User: The target is 5-carboxymethyl-2-hydroxymuconate isomerase from Alphaproteobacteria, and the binder is a nanobody, each chain numbered sequentially.
Target sequence: MPHLSIQYSPQLDQSHDIKALCEQLGEVMVETGVFPRAGVRVRAFPAHHEFVADGHPDNAFVAMQAFVGAGRSLEDKQGAGSAIYAVAEAFFSDRLAGGHFLLSFEIFENDPALSWKRNTILPRLKVEAEPR
Starting nanobody, the first template: QVQLVETGGGLVQPGGSLKLSCAASGSISDMYLLGWYRQAPGKQRELVATMLRNGSYTSEDSVKGRFTISRDNAKNTVYLQMNSLKPEDTAVYYCNAIRVRPDFANYWGQGTQVTVSS

The two are predicted to dock like this:
């Protein structure tokens, strides 16, 4: 099941709607067609303590990690990653125009032998998505 | 492949208005993100306004209340209505469209010059 973890500089809460970021990233994850809606989760954590690059007080970061199940091709993961990153880039385009911002994103693939899950949302959504 | 062509740029006096058009060679109804960016000489390209397929949109703070992104899916055209223009709005304006499905694609137009001079 795919999920996206975000750590970010708390100052961004004063200038950006991080809840809206999570919603937009969740929607693009589904839109890629690579990740089933029932498993998609996005959450963000403000850093209680941080140091960024040269320590300039205006520096801020957003670091994102997606954790995905095995079995997808590299091409599919790259396409999905590009779509997710493009949404984040648009969201933070004001910060990317300056010299005090770091945005990063990586995808990590789970070992199926080391993954456990139980999803009660999936059965509900399958009934709701059936063609009529 | 979708091509994007911007029109409607030109010279305008401060306080004036322009409406930019971005004609797409294919359907924009399936695009996930539509946007306008601008680049002034010697500056980095910056976001002006974006619109998600779900109807949500954002605009950069310096243009809020003055610039409005919209679209006409039947004409495959994205618009930027620019009101109360200021000299600092002088830039090349670029249309952007991102398709997420069936595969990722990121389309950019060639740009149209907007010049606001007193």
């Amino acid at each position: 099941m795919p999920h996206l973890s975000i750590q970010y500089s708390p100052q961004l809460d004063q200038s950006h709607d991080i809840k809206a970021l999570c919603e937009q990233l969740g929607e693009v994850m589904v839109e890629t067609g690579v990740f089933p809606r029932a498993g998609v989760r996005v959450r963000a954590f403000p850093a209680h303590h941080e140091f960024v690059a040269d320590g300039h007080p205006d520096n801020a970061f957003v670091a994102m990690q997606a954790f995905v199940g095995a079995g997808r091709s590299l091409e599919d993961k790259q396409g999905a990653g590009s779509a997710i990153y493009a949404v984040a880039e648009a969201f933070f385009s004001d910060r990317l125009a300056g010299g005090h911002f770091l945005l990063s994103f990586e995808i990590f693939e789970n070992d199926p032998a080391l993954s456990w899950k139980r999803n009660t949302i999936l059965p509900r959504l399958k009934v709701e998505a059936e063609p009529r | 492949q979708v091509q994007l062509v911007e029109t409607g740029g030109g010279l305008v006096q401060p306080g004036g208005s322009l409406k930019l058009s971005c004609a797409a060679s294919g359907s924009i109804s399936d695009m996930y993100l539509l946007g306008w960016y601008r680049q002034a000489p010697g500056k980095q390209r910056e976001l002006v306004a974006t619109m998600l397929r779900n109807g949500s949109y954002t605009s950069e703070d310096s243009v809020k209340g003055r610039f409005t992104i919209s679209r006409d899916n039947a004409k495959n055209t994205v618009y930027l209505q620019m009101n109360s223009l200021k000299p600092e709005d002088t830039a090349v304006y670029y249309c952007n469209a991102i398709r997420v499905r069936p595969d990722f694609a990121n389309y950019w137009g060639q740009g149209t010059q907007v010049t606001v001079s007193s």
The structures and effects discussed here all come from computer models; no experiment has tested any of them. What does R53Q do?

Advisor: Arg53 sits in the binder's CDR2 and forms a salt bridge with the target's Glu31. The design is predicted to bind about as well as the template, which stays unchanged. Gln53 makes only slight contact with Glu31. Gln is polar but uncharged, so the salt bridge is gone, and its loss seems to cost little here.

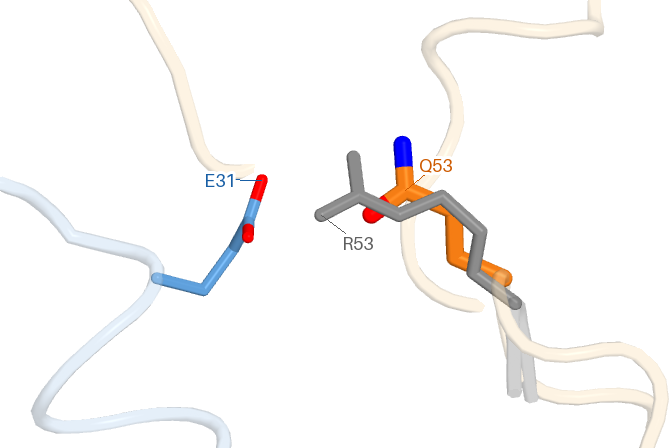
R53Q beside target residue Glu31, with the old side chain in gray, the new one in orange and the target in blue. Dashes in these pictures mark polar contacts in a single prediction; the text follows the consensus of the predictions, so the two can differ.

User: And L33V + R53H, on the same template?

Advisor: Leu33, in CDR1, lightly touches the target's Ala90, while Arg53 pairs with Glu31. Together the swaps are predicted to impair binding severely, so neither is kept. The model no longer places either new side chain with confidence. Val is smaller than Leu, and His carries less positive charge than Arg; either change could contribute, and the pair can't separate them.

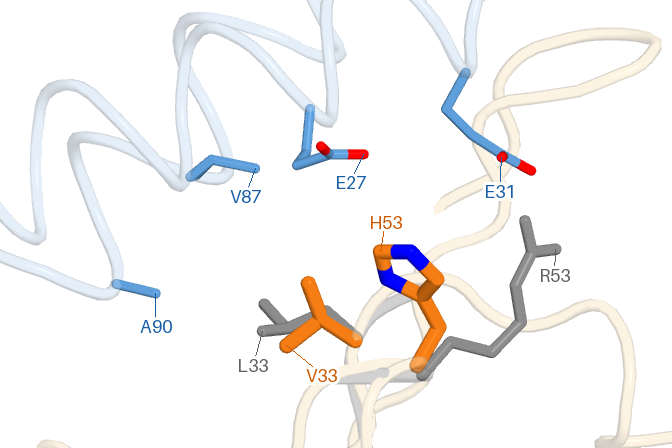
L33V + R53H laid onto the earlier design's pose, near target residues Glu27, Glu31, Val87 and Ala90.

User: Next, L52Q + V100Q. What were those residues doing?

Advisor: Leu52, in CDR2, rests against the target's Gln24. Val100, in CDR3, packs against Val28, Glu31, Thr32 and Ala83. Predicted binding is far weaker with both swaps, and the template stands. Neither Gln has a reliable placement. A likely factor is that Gln100 puts a polar group where Val met partly nonpolar surface, though the result belongs to the pair.

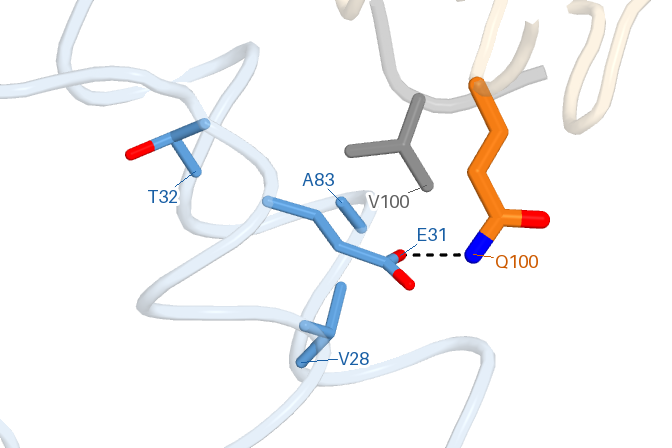
V100Q near target residues Val28, Glu31, Thr32 and Ala83.

User: Back to position 53: what about R53K?

Advisor: This swap starts from Arg53 and its salt bridge with the target's Glu31. The design is predicted to bind better, so Lys53 joins the template. Lys53 keeps the salt bridge. Both residues are positively charged, which explains why the contact survives, but the contacts listed don't show why Lys comes out ahead.

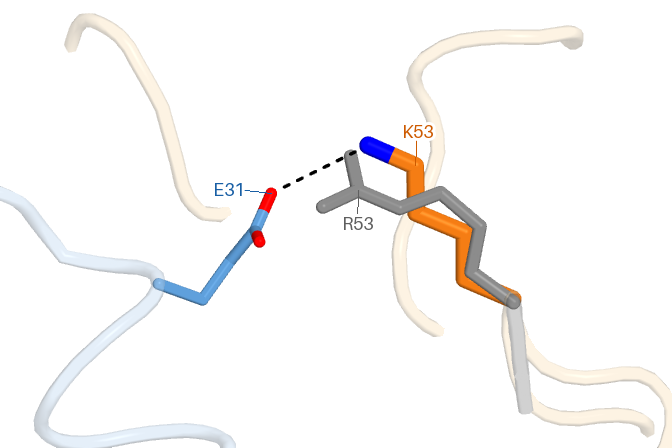
R53K beside target residue Glu31.

User: With Lys53 in place, what does L52F + A105K do?

Advisor: Leu52 packs on the target's Gln24; Ala105, in CDR3, has no steady contact with the target. The design is predicted to bind better than the template, and both swaps are carried forward. Phe52 still packs on Gln24, and Lys105 still has no steady contact. Phe offers a larger, aromatic surface, which may help, but the two swaps weren't separated.

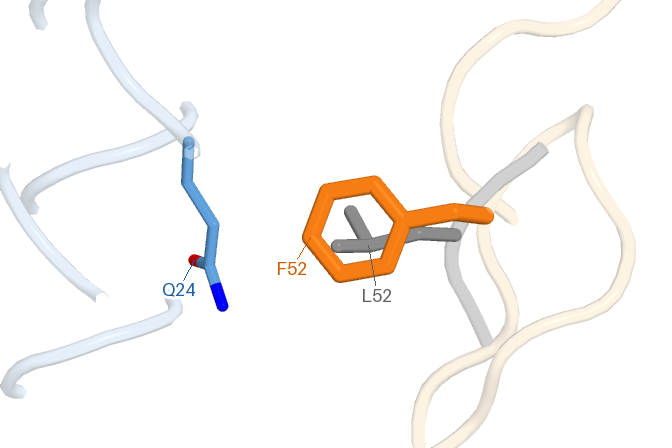
L52F beside target residue Gln24.

User: Now T58V on that template?

Advisor: Thr58, in CDR2, makes no steady contact with the target. Predicted binding is about the same, and Thr58 stays. Val58 brushes Ala90 and Ser93. Elsewhere in the binder, Phe52 now also packs on Val87 and Ser56 hydrogen-bonds to Gln24. Val is less polar than Thr, which suits a light touch on Ala90, yet these extra contacts bring no clear predicted gain.

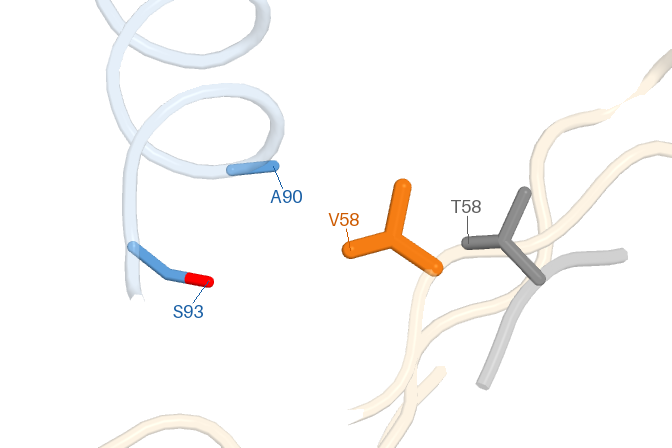
T58V near target residues Ala90 and Ser93.

User: What about Y32K + I98L?

Advisor: Tyr32, in CDR1, packs on the target's Val28 and Glu31, and Ile98, in CDR3, grazes Ala86. The design is predicted to bind far worse, so both original residues remain. The model can't settle either replacement. Lys could in principle attract Glu31, but it lacks Tyr's aromatic ring, and losing that ring may matter more. Leu98 could also contribute.

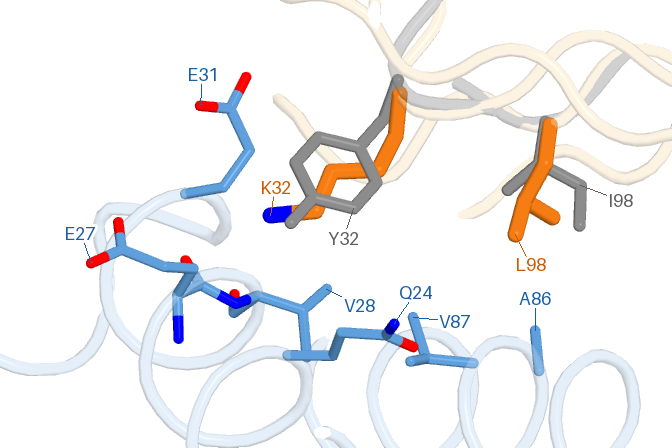
Y32K + I98L laid onto the earlier design's pose, near target residues Gln24, Glu27, Val28, Glu31, Ala86 and Val87.

User: Suppose T58V is paired with D103G instead.

Advisor: Neither Thr58 nor Asp103, a CDR3 residue, has a steady contact with the target. Predicted binding is again roughly level with the template, which doesn't change. Val58 lightly meets Ala90 and Ser93, while Gly103 has no steady contact. Phe52 gains packing on Val87, but Phe104 loses its packing on Ala86. That trade may be why little changes overall.

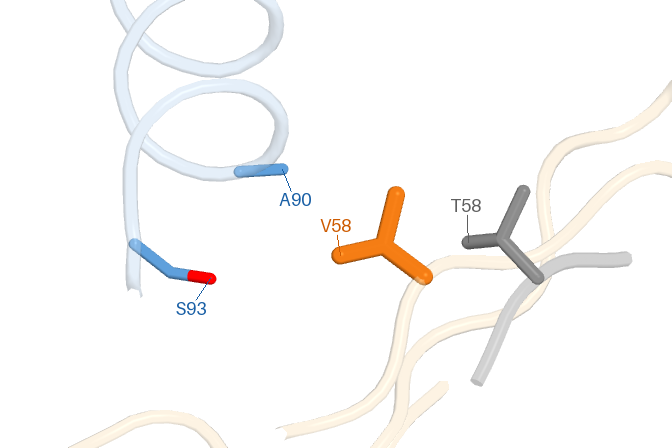
T58V near target residues Ala90 and Ser93.

User: How about R101T + F104S, both in CDR3?

Advisor: Arg101 lightly touches the target's Glu31, Thr32 and Gly33. Phe104 packs on Gly79, Ser82, Ala83 and Ala86. Predicted binding is much weaker, and the template keeps Arg and Phe. Neither new side chain finds a dependable position. Thr gives up Arg's positive charge and Ser gives up Phe's nonpolar bulk, so both losses are plausible causes.

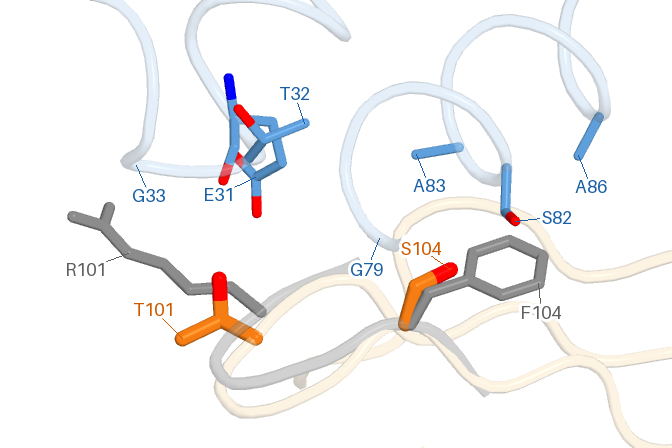
R101T + F104S laid onto the earlier design's pose, near target residues Glu31, Thr32, Gly33, Gly79, Ser82, Ala83 and Ala86.

User: A smaller change: V100I?

Advisor: Val100 packs on the target's Val28, Glu31, Thr32 and Ala83. Alone, this swap is predicted to impair binding, so Val100 stays. Ile100 still packs on Glu31, Thr32 and Ala83 but not on Val28. Ile is nonpolar too, only larger, so the extra bulk may fit less well.

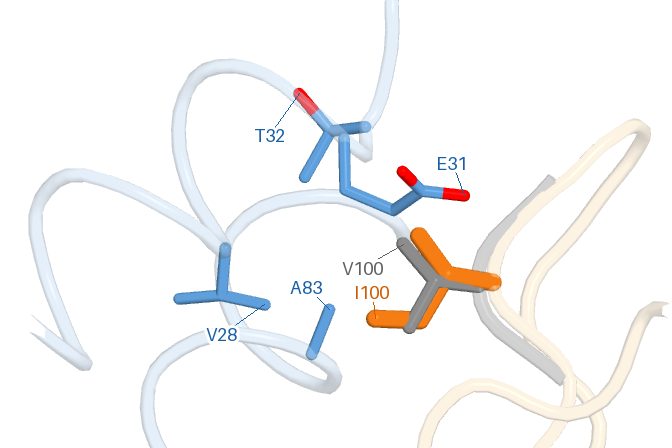
V100I near target residues Val28, Glu31, Thr32 and Ala83.

User: What happens with F52I + F104Y?

Advisor: Phe52 packs on the target's Gln24, and Phe104 packs on Gly79, Ser82, Ala83 and Ala86. The design is predicted to bind far worse than the template, and both Phe residues remain. Confidence in both new placements is lost. Ile52 lacks an aromatic ring, while Tyr104 adds a polar hydroxyl; which matters more is unresolved.

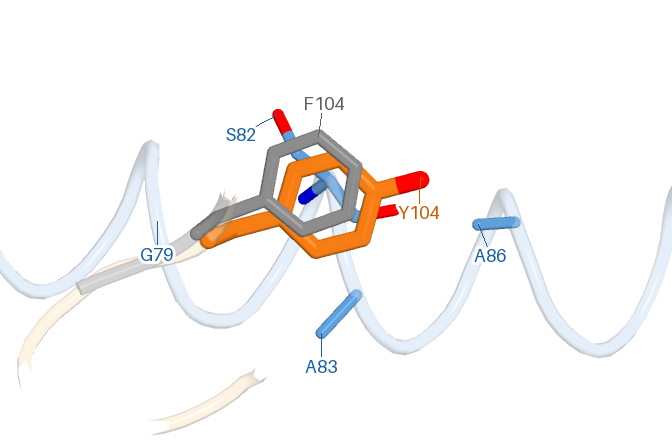
F104Y laid onto the earlier design's pose, near target residues Gly79, Ser82, Ala83 and Ala86.

User: And Y32N + F104L?

Advisor: Tyr32 packs on Val28 and Glu31 of the target; Phe104 covers Gly79, Ser82, Ala83 and Ala86. Together, the swaps are predicted to weaken binding greatly, so the template is untouched. Neither Asn32 nor Leu104 is placed reliably. Both swaps remove an aromatic ring, a plausible shared cause, but the pair doesn't show how the loss divides.

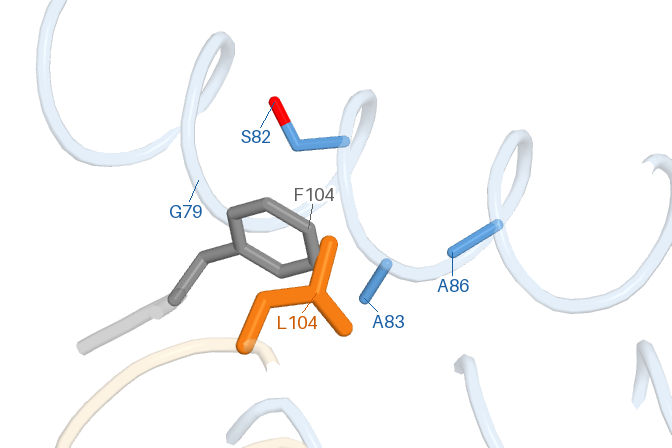
F104L near target residues Gly79, Ser82, Ala83 and Ala86.

User: T58V again, this time with P102G?

Advisor: Thr58 and Pro102, the latter in CDR3, both lack steady target contacts. The design is predicted to bind better, and both swaps enter the template. Val58 brushes Ala90 and Gly102 brushes Thr32. Tyr32 gains hydrogen bonds to Gln24's backbone and side chain, and Leu33 now packs on Ala86. Since T58V alone made little difference, P102G appears to matter, by itself or with Val58. Gly is more flexible than Pro, which may let the loop settle differently.

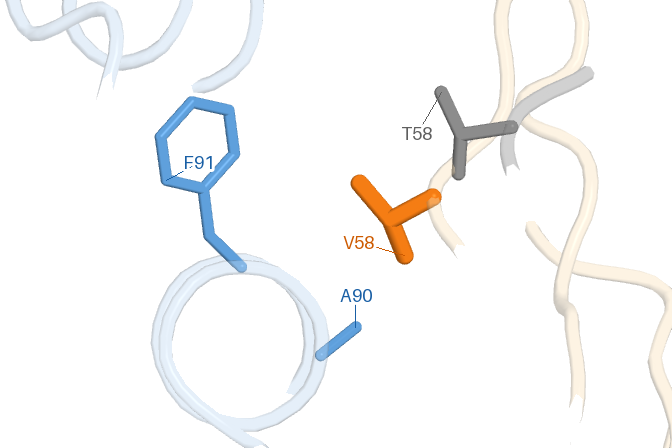
T58V near target residues Ala90 and Phe91.

User: On this updated template, what does R101E do?

Advisor: Arg101 now forms a salt bridge with the target's Glu31. Reversing its charge is predicted to impair binding severely, and Arg101 stays. The model has no trustworthy placement for Glu101. Two negative side chains would repel each other, a likely reason, and here no second swap clouds the reading.

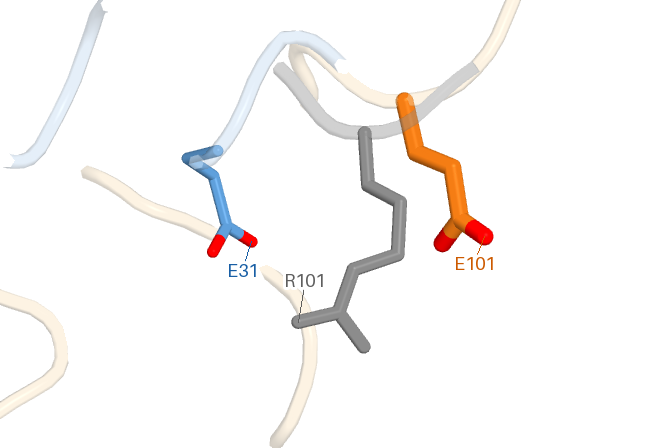
R101E laid onto the earlier design's pose, beside target residue Glu31.

User: Y32S + F52L?

Advisor: Tyr32 hydrogen-bonds to the backbone of the target's Gln24 and Val28 and to Gln24's side chain, and it packs on Glu27, Val28, Glu31 and Val87. Phe52 packs on Gln24 and Val87. Predicted binding is far weaker, so neither swap is adopted. Both replacements lose a confident placement. Ser is much smaller than Tyr, and Leu lacks Phe's ring; either could contribute.

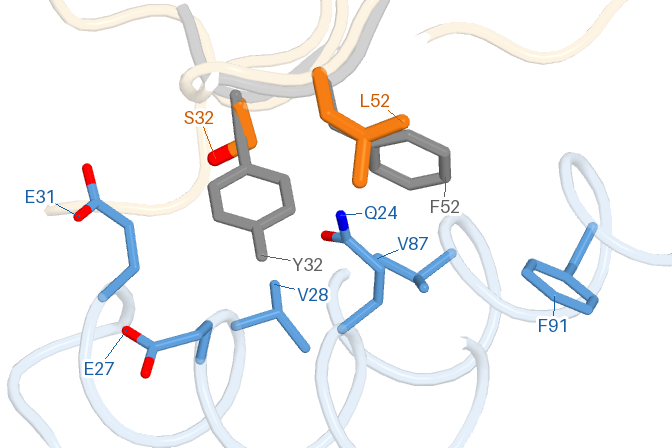
Y32S + F52L laid onto the earlier design's pose, near target residues Gln24, Glu27, Val28, Glu31, Val87 and Phe91.

User: What if the ring stays, with Y32F + V58T?

Advisor: Tyr32 has the hydrogen bonds and packing just described, and Val58 lightly touches the target's Ala90. This design is predicted to bind far worse, and the template holds. Phe32 keeps all the packing but loses the hydrogen bonds, as it has no hydroxyl. That is a likely cause, though Thr58 loses its light contact as well. Elsewhere, Leu33 no longer packs on Ala86, Phe52 no longer packs on Val87, Asn54 loses its hydrogen bond to Gln24, and the binder's Glu60 comes close to the target's Asp94, a like charge.

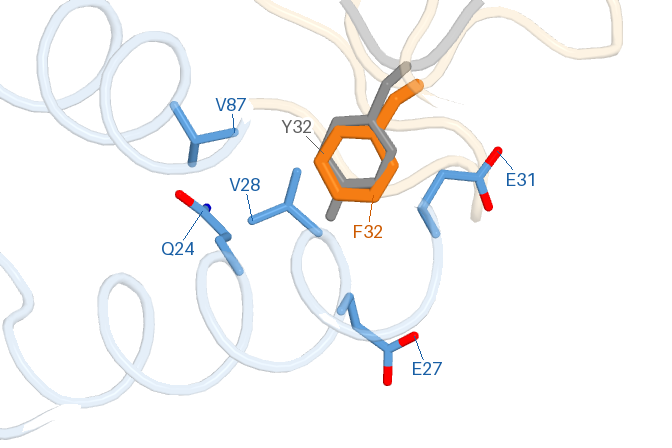
Y32F near target residues Gln24, Glu27, Val28, Glu31 and Val87.

User: Then N54D + V58A?

Advisor: Asn54, in CDR2, hydrogen-bonds to the target's Gln24, and Val58 grazes Ala90. The pair is predicted to impair binding severely, so both originals are retained. Asp54 only skims Gln24, and Ala58 has no steady contact, although Leu33 gains packing on Val87. Asp brings a negative charge where Asn is neutral, and Ala is smaller than Val; the separate effects are unknown.

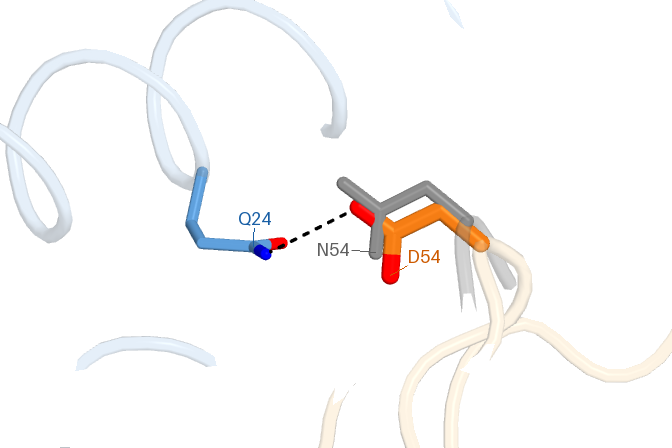
N54D beside target residue Gln24.

User: And Y32A + N54K?

Advisor: Tyr32 holds its hydrogen bonds to Gln24 and Val28 and its packing on Glu27, Val28, Glu31 and Val87, while Asn54 hydrogen-bonds to Gln24. Predicted binding is far weaker, and the template is kept. Neither new side chain has a convincing placement. Ala loses both the ring and the hydroxyl, which probably hurts, though Lys54 may add to the damage.

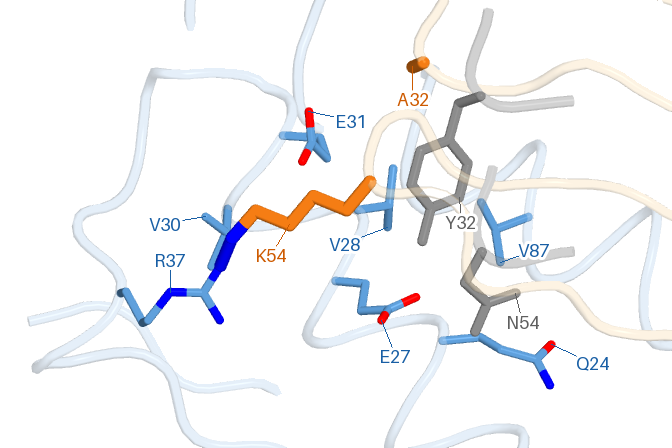
Y32A + N54K near target residues Gln24, Glu27, Val28, Val30, Glu31, Arg37 and Val87.

User: Which design is the best overall?

Advisor: It is the template with L52F, R53K, T58V, P102G and A105K. It is predicted to bind far better than the starting nanobody, with only moderate confidence in its modelled interface.
Final design: QVQLVETGGGLVQPGGSLKLSCAASGSISDMYLLGWYRQAPGKQRELVATMFKNGSYVSEDSVKGRFTISRDNAKNTVYLQMNSLKPEDTAVYYCNAIRVRGDFKNYWGQGTQVTVSS

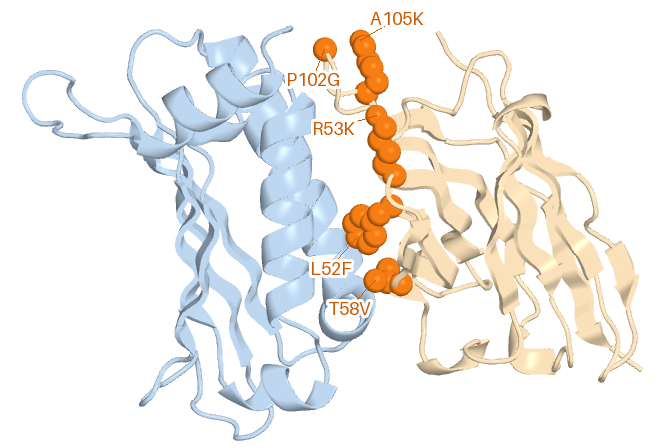
The whole final complex, with the target in pale blue, the binder in pale orange and the side chains that differ from the start as orange spheres.

User: So what does this target want from a binder?

Advisor: The predictions favor a binder that suits a helical surface with small nonpolar patches, the polar Gln24 and the negative Glu31.

At position 32, they favor Tyr, with both ring and hydroxyl. Lys, Asn, Ser, Phe and Ala all fare far worse, though always alongside another swap. At 104 they favor Phe against Gly79, Ser82, Ala83 and Ala86; Ser, Tyr and Leu do poorly, again only in pairs. Position 100 suits the compact, nonpolar Val: Ile alone is worse, and Gln is far worse in a pair.

Near Glu31, positive charge is favored. Arg101 is the firmer case, because Glu there is far worse on its own. At 53, Lys is preferred to Arg, but Gln roughly matches Arg, so charge there seems helpful rather than essential.

Around Gln24, Phe52 and Asn54 are the favored choices, with less certainty, since every swap at either position came with another. Val58 with Gly102 is favored as a pair, and Val58 alone adds little.

What to avoid, then, is negative charge facing Glu31, extra bulk at 100, and the loss of the aromatic residues at 32 and 104.